The target is a DinB-like domain-containing protein from an Actinomycetota bacterium.

Target sequence: MWHSGSMAVTPAVLFAEIVLSADRLIQAASISQPAPDQWPPHVVLGHIALNDERNWLVRIESMTSAHRQSQPEPFFDWFEPEAAEVEERFKDLTIDEAGAELLSTRTQIVLALRELSENDWQATAQHSIFGTLTVTDLVLRMLAHDEEHRAGLLLGGEITGTLET

Starting nanobody (VHH), numbered sequentially along the chain: EVQLVESGGGLVQPGGSLRLSCTASGMIDIILAMGWYRQAPGNQRELAATIFLSGTTLYADSVKGRFTISRDKNTVYLQMNSLKPEDTAVYYCHLLDLVNGRLVEDYWGQGTQVTVSS

The predicted pose of the binder on its target:
């Protein structure tokens, strides 16, 4: 179990979890039975893929680019893709098609992280709620966001927690 | 270094079958996902089928029910039944590998042509 004061997260664990989390999400989506007021599973997967594209990839690139150029660390505010856009973009996709989108964005994330030098991993950003974040902290937040959605898919209830982005 | 060796493509009549295989060789550690993407002339490359470490599968809607992906160790197979002219494409093997417990690498095959024509 990880603790903030003594936590060690190896790159191998991080990279594997990015892909394995997508695997688990797709599996959960395949057996999900949403309530009438919940997103269908393919929209949930699509939302996560869109968040990868617009949140996590953008933030990783922004903070590492600023760090390489000796620019001030970026500031990130609360981010959430608009529900109407997510619904419209993914409404006609099957679970498998939305899963393929998610696999694609997760592959982009792991390949982007692979290209980072040891110095790039030192990059930081300020988040309006979470304070100072490293690249590792961002990925851990992404994985936590995945788990909130996976729990929602499996329980058949509305996701009640604040989505951490 | 990892190499992907693809086989099983060719020319087949509509309604026929083909079986593609792709064997990953070299320094393979943990295969996180492996499968097939296809590209018809004038189109973007699209997922045809993939299988994850857990055994979870994904299929393009256009092939679901007709294609079956399976994996045995470092080899992935795509059984392609009830082939249609629309399945005509170059099929590329794709591998996501966790190398030496440290890095994810993606690898692409050179592609194998599948042509469905009467």
């Amino acid at each position: 179990m990880w603790h903030s004061g003594s936590m060690a997260v190896t790159p191998a664990v991080l990279f594997a979890e990015i892909v394995l989390s997508a695997d688990r999400l797709i599996q959960a989506a395949s057996i999900s039975q949403p309530a009438p007021d919940q997103w269908p599973p393919h929209v949930v997967l699509g939302h996560i893929a869109l968040n990868d594209e617009r949140n996590w990839l953008v933030r990783i690139e922004s903070m590492t680019s600023a760090h390489r150029q000796s620019q001030p660390e970026p500031f990130f505010d609360w981010f959430e893709p608009e529900a109407a856009e997510v619904e419209e973009r993914f409404k006609d996709l099957t679970i498998d098609e939305a899963g393929a989108e998610l696999l694609s964005t997760r592959t982009q994330i792991v390949l982007a992280l692979r290209e980072l030098s040891e110095n790039d991993w030192q990059a930081t950003a300020q988040h309006s709620i979470f304070g100072t974040l490293t690249v590792t902290d961002l990925v851990l937040r992404m994985l936590a966001h995945d788990e909130e959605h996976r729990a929602g898919l499996l329980l058949g209830g509305e996701i009640t927690g604040t989505l951490e982005t | 270094e990892v190499q992907l060796v693809e086989s099983g493509g060719g020319l087949v009549q509509p309604g026929g079958s083909l079986r593609l295989s792709c064997t990953a060789s070299g320094m393979i550690d943990i295969i996180l996902a492996m499968g097939w993407y296809r590209q018809a002339p004038g189109n973007q490359r699209e997922l045809a089928a993939t299988i994850f470490l857990s055994g979870t599968t994904l299929y393009a809607d256009s092939v679901k029910g007709r294609f079956t992906i399976s994996r045995d160790k470092n080899t992935v197979y795509l059984q392609m039944n009830s082939l249609k002219p629309e399945d005509t494409a170059v099929y590329y093997c794709h591998l996501l590998d966790l190398v030496n417990g440290r890095l994810v690498e993606d690898y692409w095959g050179q592609g194998t042509q599948v042509t469905v024509s009467s």

All structures and outcomes described here are computed predictions, and none has been measured experimentally.

## Mutant 1: F52L/V104I

The mutations F52L/V104I alter two binding loops of the starting design, which serves as the first baseline. In CDR2, Phe52 rests against the target's Asp23, Ile26 and Leu103, while Val104 in CDR3 contacts the target's Phe15 and Val110. The predicted effect on binding is unfavorable.

Leu52 reaches only Asp23, and the binder's Thr56 loses its hydrogen bond to that residue and its contact with Ile26. Ile104 adds a contact with the target's Val19 and a backbone hydrogen bond to its Arg114. Losing the aromatic ring may outweigh these gains, although neither mutation is tested alone. The baseline is retained.

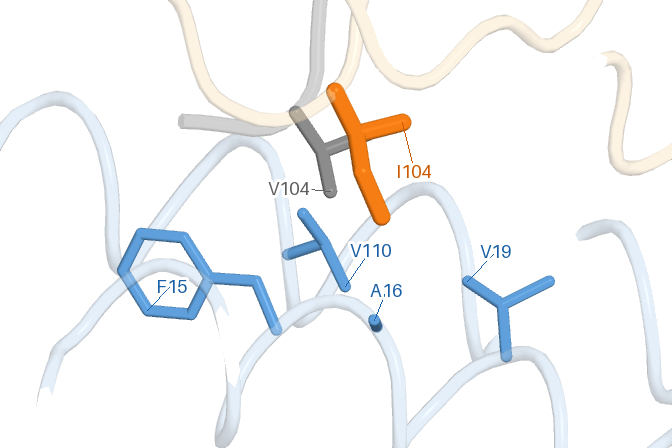
V104I beside the target's Phe15, Ala16, Val19 and Val110, with the old side chain in gray, the new one in orange and target residues in blue. Here and below, any dashes link polar atoms that lie close in one sampled model; the text follows the consensus of the predictions, so the two can differ.

## Mutant 2: L103D/V104G

L103D/V104G replaces adjacent CDR3 residues that both contact the target's Phe15, with Val104 also touching Val110. Relative to the baseline, the pair is predicted to weaken the association greatly.

No reliable binding mode emerges. Aspartate brings a charge to a nonpolar surface and glycine removes a side chain, so either could undermine the packing around Phe15. Both are discarded.

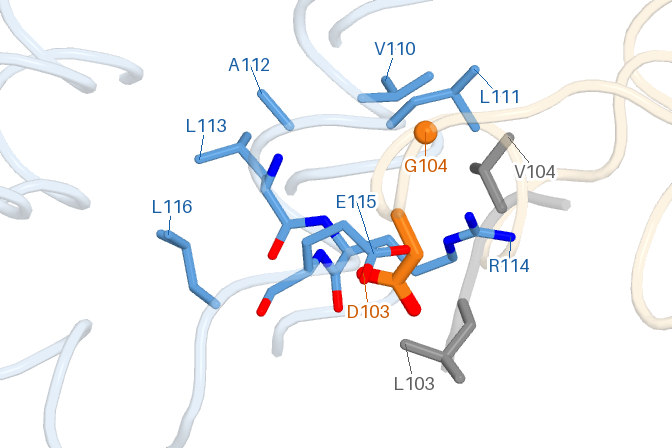
L103D/V104G superimposed on the earlier pose, with target residues Val110 to Leu116.

## Mutant 3: R102E

R102E reverses the charge of a CDR3 residue that only grazes the target's Pro11, Ala12 and Phe15. The resulting binder should bind more avidly than the baseline, according to the prediction.

Glu102 remains peripheral, brushing Ala12 and Phe15. In CDR2, Ser54 gains a hydrogen bond to the target's Gln27, and Thr56 also comes into contact with it. The local contacts do not explain the improvement, which may reflect a small shift in how the binder sits. R102E enters the baseline.

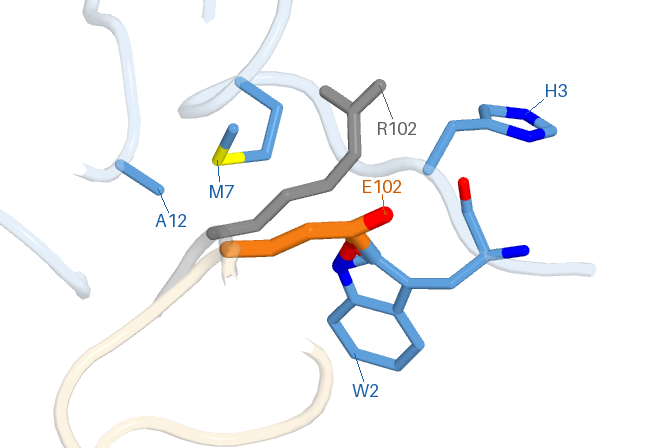
R102E with the target's Trp2, His3, Met7 and Ala12.

## Mutant 4: Y59H

Y59H changes a CDR2 residue whose backbone forms a hydrogen bond with the target's Asp96. In the model, this mutant seems to bind about as strongly as the baseline.

His59 keeps the bond, although the binder's Thr56 slips away from Gln27. A main-chain interaction can plausibly survive the exchange of one aromatic ring for another. With no advantage to the change, Tyr59 stays.

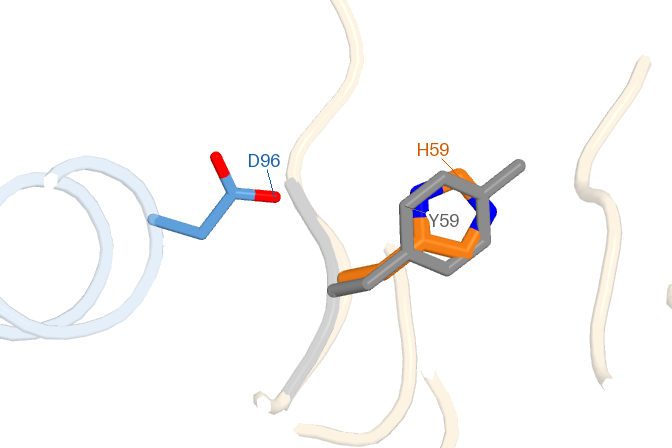
Y59H next to the target's Asp96.

## Mutant 5: T57G

T57G removes the side chain of a CDR2 residue that makes only marginal contact with the target's Asp96. The computed outcome is a severe destabilization of the complex.

Gly57 is similarly marginal, but neighboring Thr56 loses its packing against the target's Ile26 and Gln27. Threonine favors an extended backbone whereas glycine is flexible, so Thr57 may serve to hold its neighbors in place. The mutation is dropped.

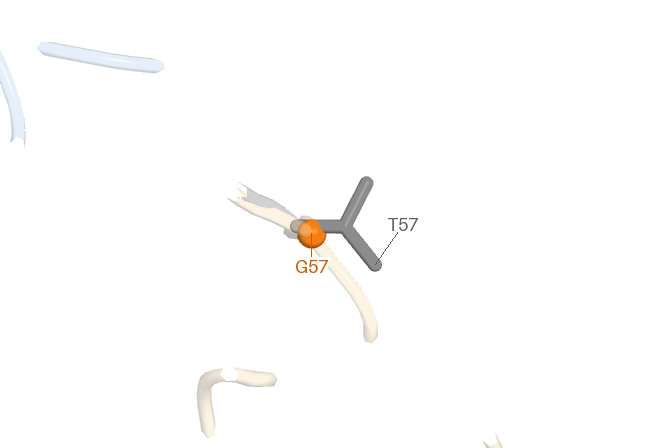
T57G, with no target residue near enough to be drawn.

## Mutant 6: D106E

D106E lengthens by one methylene group an acidic CDR3 side chain that lies against the target's Leu111. Its modelled effect on binding is favorable.

Glu106 contacts the same leucine and finds no new partner. The longer chain may offer more nonpolar surface while holding its charge farther from Leu111, but the contacts alone do not establish this. D106E joins R102E in the baseline.

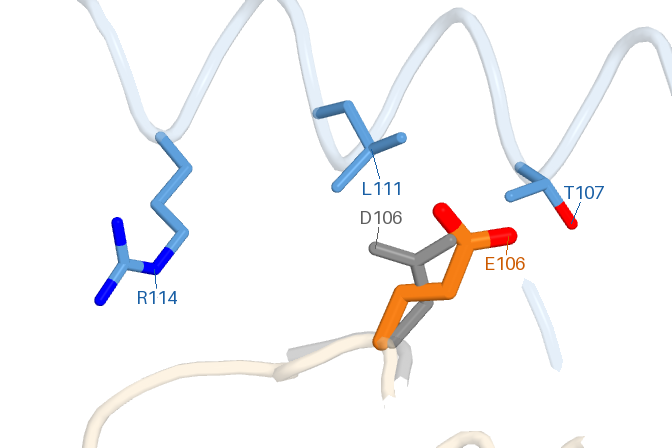
D106E with the target's Thr107, Leu111 and Arg114.

## Mutant 7: L58T

L58T alters a CDR2 leucine nestled among the target's Ile26, Asp96 and Gly99. Compared with the baseline, the predicted association is much weaker.

The mutant cannot be placed on the target with confidence. Glycine leaves room on a helix surface for an incoming side chain, and the shorter, more polar threonine probably fills that space poorly. Leu58 is kept.

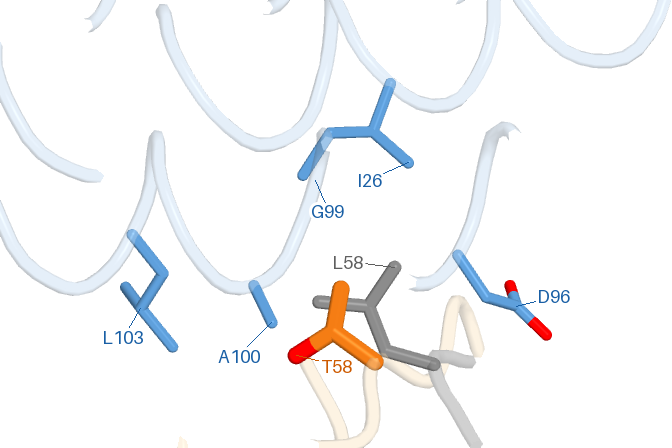
L58T among the target's Ile26, Asp96, Gly99, Ala100 and Leu103.

## Mutant 8: L96P

L96P substitutes the binder's Leu96, which in the baseline touches the target's Val19 from the base of CDR3. This binder is expected to bind far less avidly than the baseline.

The prediction yields no dependable pose. Proline would shorten the hydrophobic reach toward Val19 and could also distort the strand leading into the loop. The baseline is unchanged.

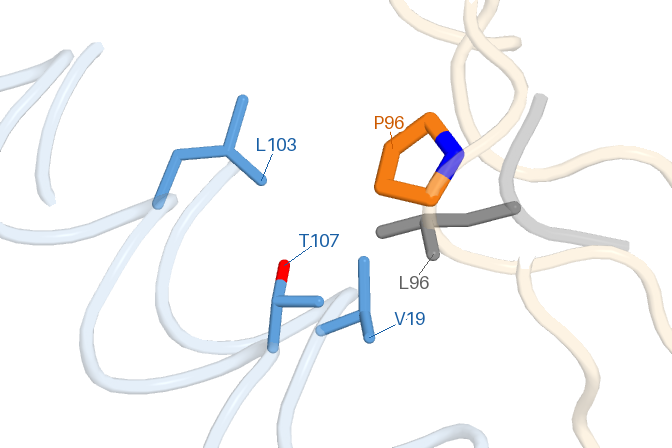
L96P overlaid on the earlier pose, with the target's Val19, Leu103 and Thr107.

## Mutant 9: Y59E

Y59E introduces an acid in place of the tyrosine whose backbone bonds to the target's Asp96. The mutant appears, by computation, to bind less strongly than the baseline.

The hydrogen bond persists, but Glu59 places a negative charge close to Asp96, and the binder's Thr50 loses contact with the target's Leu103. Repulsion is a likely cause, since the largely neutral histidine is tolerated here. The mutation is not adopted.

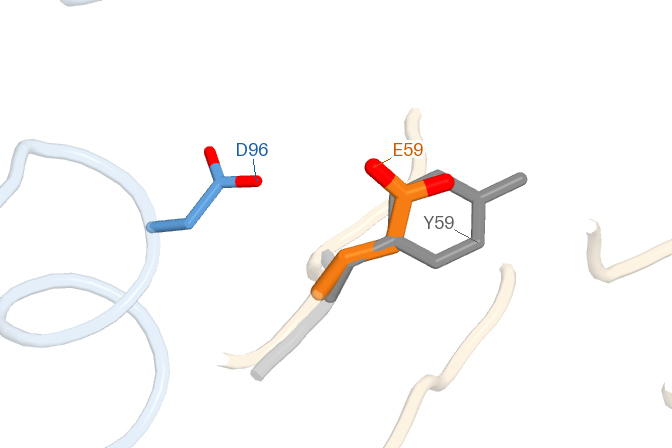
Y59E beside the target's Asp96.

## Mutant 10: Y59K/L96S

Y59K/L96S changes both the binder's Tyr59, bonded through its backbone to the target's Asp96, and the binder's Leu96, packed against the target's Val19. Together the mutations are predicted to destabilize the complex markedly.

No convincing arrangement of the two proteins is found. Lysine might in principle complement Asp96, but its effect cannot be separated from that of serine. As with L96P, the leucine facing Val19 is removed, which suggests a shared cause. Neither mutation is kept.

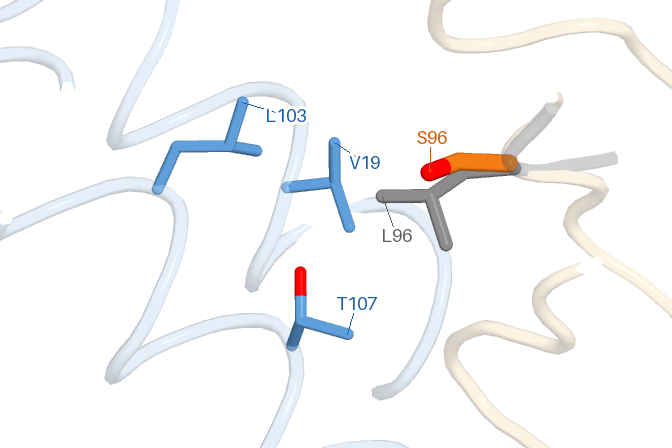
L96S placed on the earlier pose, with the target's Val19, Leu103 and Thr107.

## Mutant 11: L58Y

L58Y puts an aromatic ring where the binder's leucine meets the target's Ile26, Asp96 and Gly99. The computed effect on binding is strongly unfavorable.

The position of the binder becomes uncertain. Tyrosine is probably too bulky for the site, and the result with threonine suggests that both larger and smaller residues can fit badly. The baseline stands.

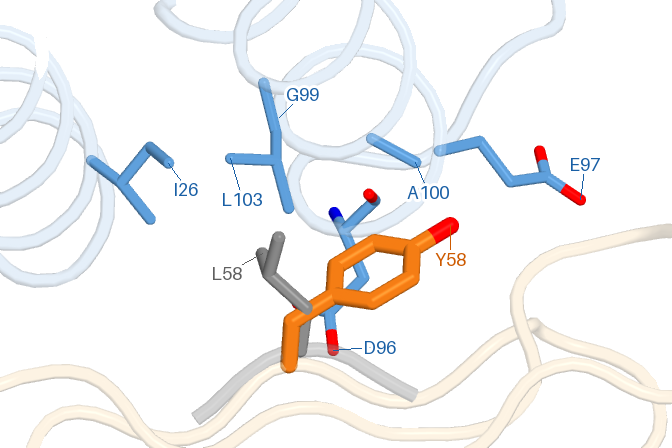
L58Y superimposed on the earlier pose, with the target's Ile26, Asp96, Glu97, Gly99, Ala100 and Leu103.

## Mutant 12: L58M

L58M exchanges the same leucine, in contact with the target's Ile26, Asp96 and Gly99, for an unbranched hydrophobic residue. Relative to the baseline, it weakens the modelled association.

Met58 preserves these contacts and extends to Ala100, while the binder's Val104 gains the target's Val19. However, the binder's Thr50 and Thr56 part from the target's Leu103 and Ile26, respectively. Methionine seems similar enough to leucine to sustain the pose, but its length may disturb the surrounding packing. Leucine is retained.

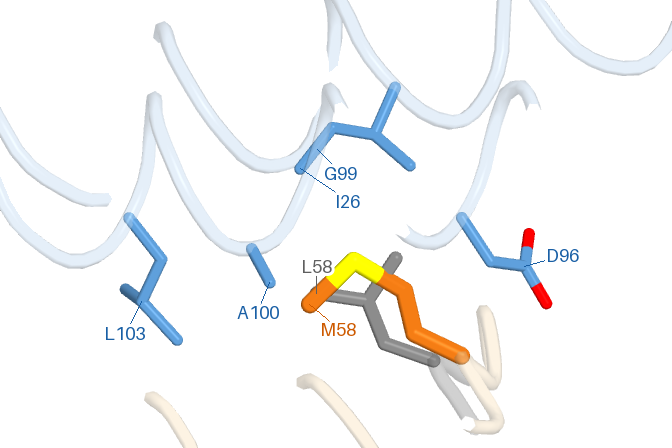
L58M with the target's Ile26, Asp96, Gly99, Ala100 and Leu103.

## Mutant 13: Y59P

Y59P modifies the main chain at the point where the binder's Tyr59 hydrogen-bonds to the target's Asp96. By prediction, the mutant should bind much less avidly than the baseline.

Pro59 touches Asp96 but the hydrogen bond is gone, and a new contact between the binder's Asp61 and the target's Glu97 does not compensate. Proline has no amide hydrogen to donate, which probably explains why it fares worse than histidine or glutamate. It is set aside.

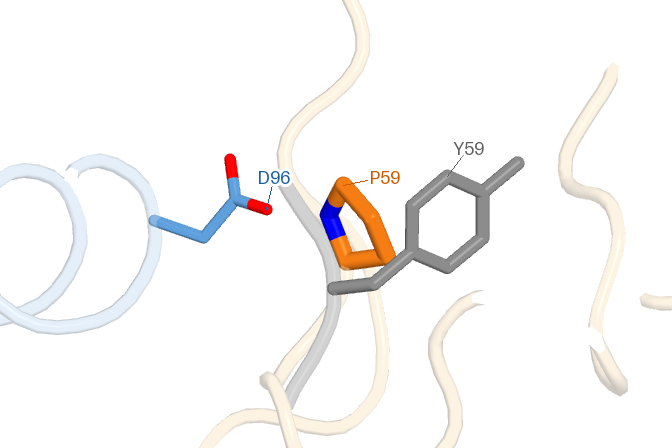
Y59P next to the target's Asp96.

## Mutant 14: L98E/L103F

L98E/L103F replaces two CDR3 leucines, Leu98 against the target's Ala16 and Leu103 against its Phe15. The modelled mutant seems to bind more strongly than the baseline.

Glu98 still contacts Ala16, Phe103 spans the target's Phe15 and Arg114, and Leu32 in CDR1 now reaches Ala16 as well. An aromatic ring can pack well against both phenylalanine and arginine, which offers a plausible explanation, although the contribution of each mutation is unresolved. Both enter the baseline.

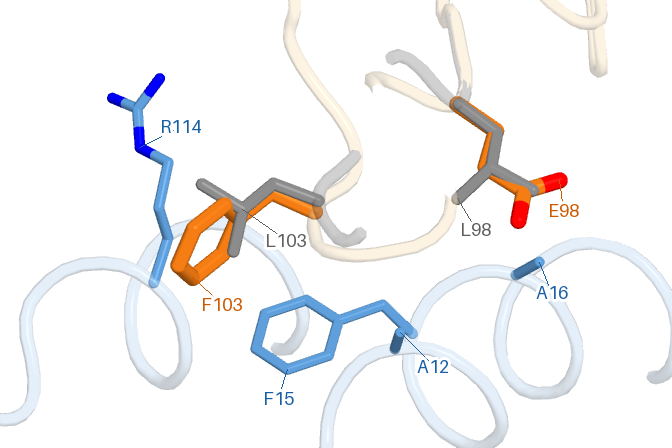
L98E/L103F with the target's Ala12, Phe15, Ala16 and Arg114.

## Mutant 15: L58P

L58P places proline at the CDR2 position that fits among the target's Ile26, Asp96 and Gly99. The predicted outcome is a greatly destabilized complex.

No pose can be assigned reliably. Proline lacks the reach of leucine and may also deform the backbone beside the binder's Tyr59. The mutation is discarded.

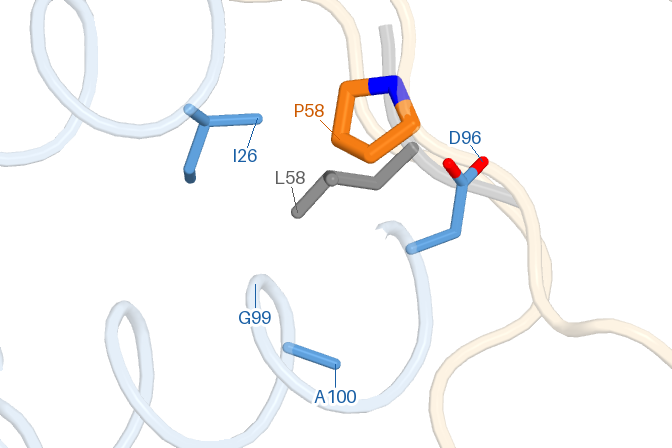
L58P overlaid on the earlier pose, with the target's Ile26, Asp96, Gly99 and Ala100.

## The resulting design

The best design overall carries L98E/R102E/L103F/D106E, all in CDR3. Its interface is modelled with confidence, and it is predicted to bind far better than the starting nanobody.

Final sequence: EVQLVESGGGLVQPGGSLRLSCTASGMIDIILAMGWYRQAPGNQRELAATIFLSGTTLYADSVKGRFTISRDKNTVYLQMNSLKPEDTAVYYCHLLDEVNGEFVEEYWGQGTQVTVSS

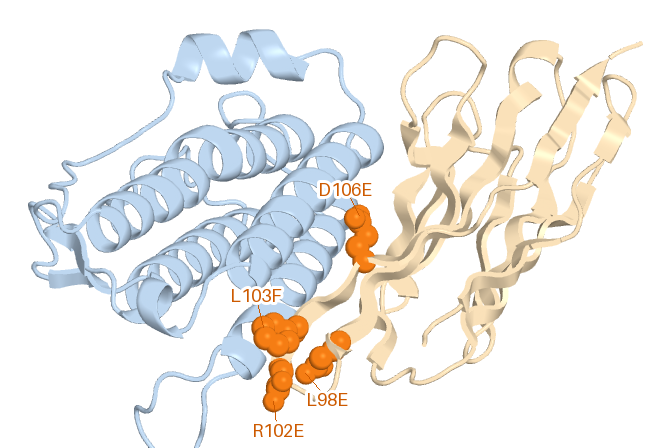
The final complex, with the target in pale blue, the binder in pale orange and the side chains that differ from the start as orange spheres.

## What the target favors

The predictions favor a binder that covers two neighboring regions of a helical surface. In the first, CDR2 meets the target's Asp23, Ile26, Asp96, Gly99 and Leu103. Leucine is preferred at binder position 58 over every alternative tried, and an aromatic residue probably suits position 52. Ser54 and Thr56 supply hydrogen bonds to Asp23, apparently supported by Thr57. Position 59 needs an intact backbone hydrogen bond to Asp96 and accepts tyrosine or histidine, while framework Lys64 forms a salt bridge with the same aspartate.

In the second region, the target's Phe15, Val19 and Val110 appear to call for hydrophobic partners, provided by the binder's Leu32, Leu96, Phe103 and Val104. The binder's Glu105 pairs with the target's Arg114. Glutamate is favored at binder positions 102 and 106, and is accommodated at 98 alongside Phe103.

The models argue against proline at binder positions 58, 59 and 96, glycine at 57, and an acid at 59. Small or polar replacements at 96, 103 and 104 also look unfavorable, although that evidence comes largely from double mutants.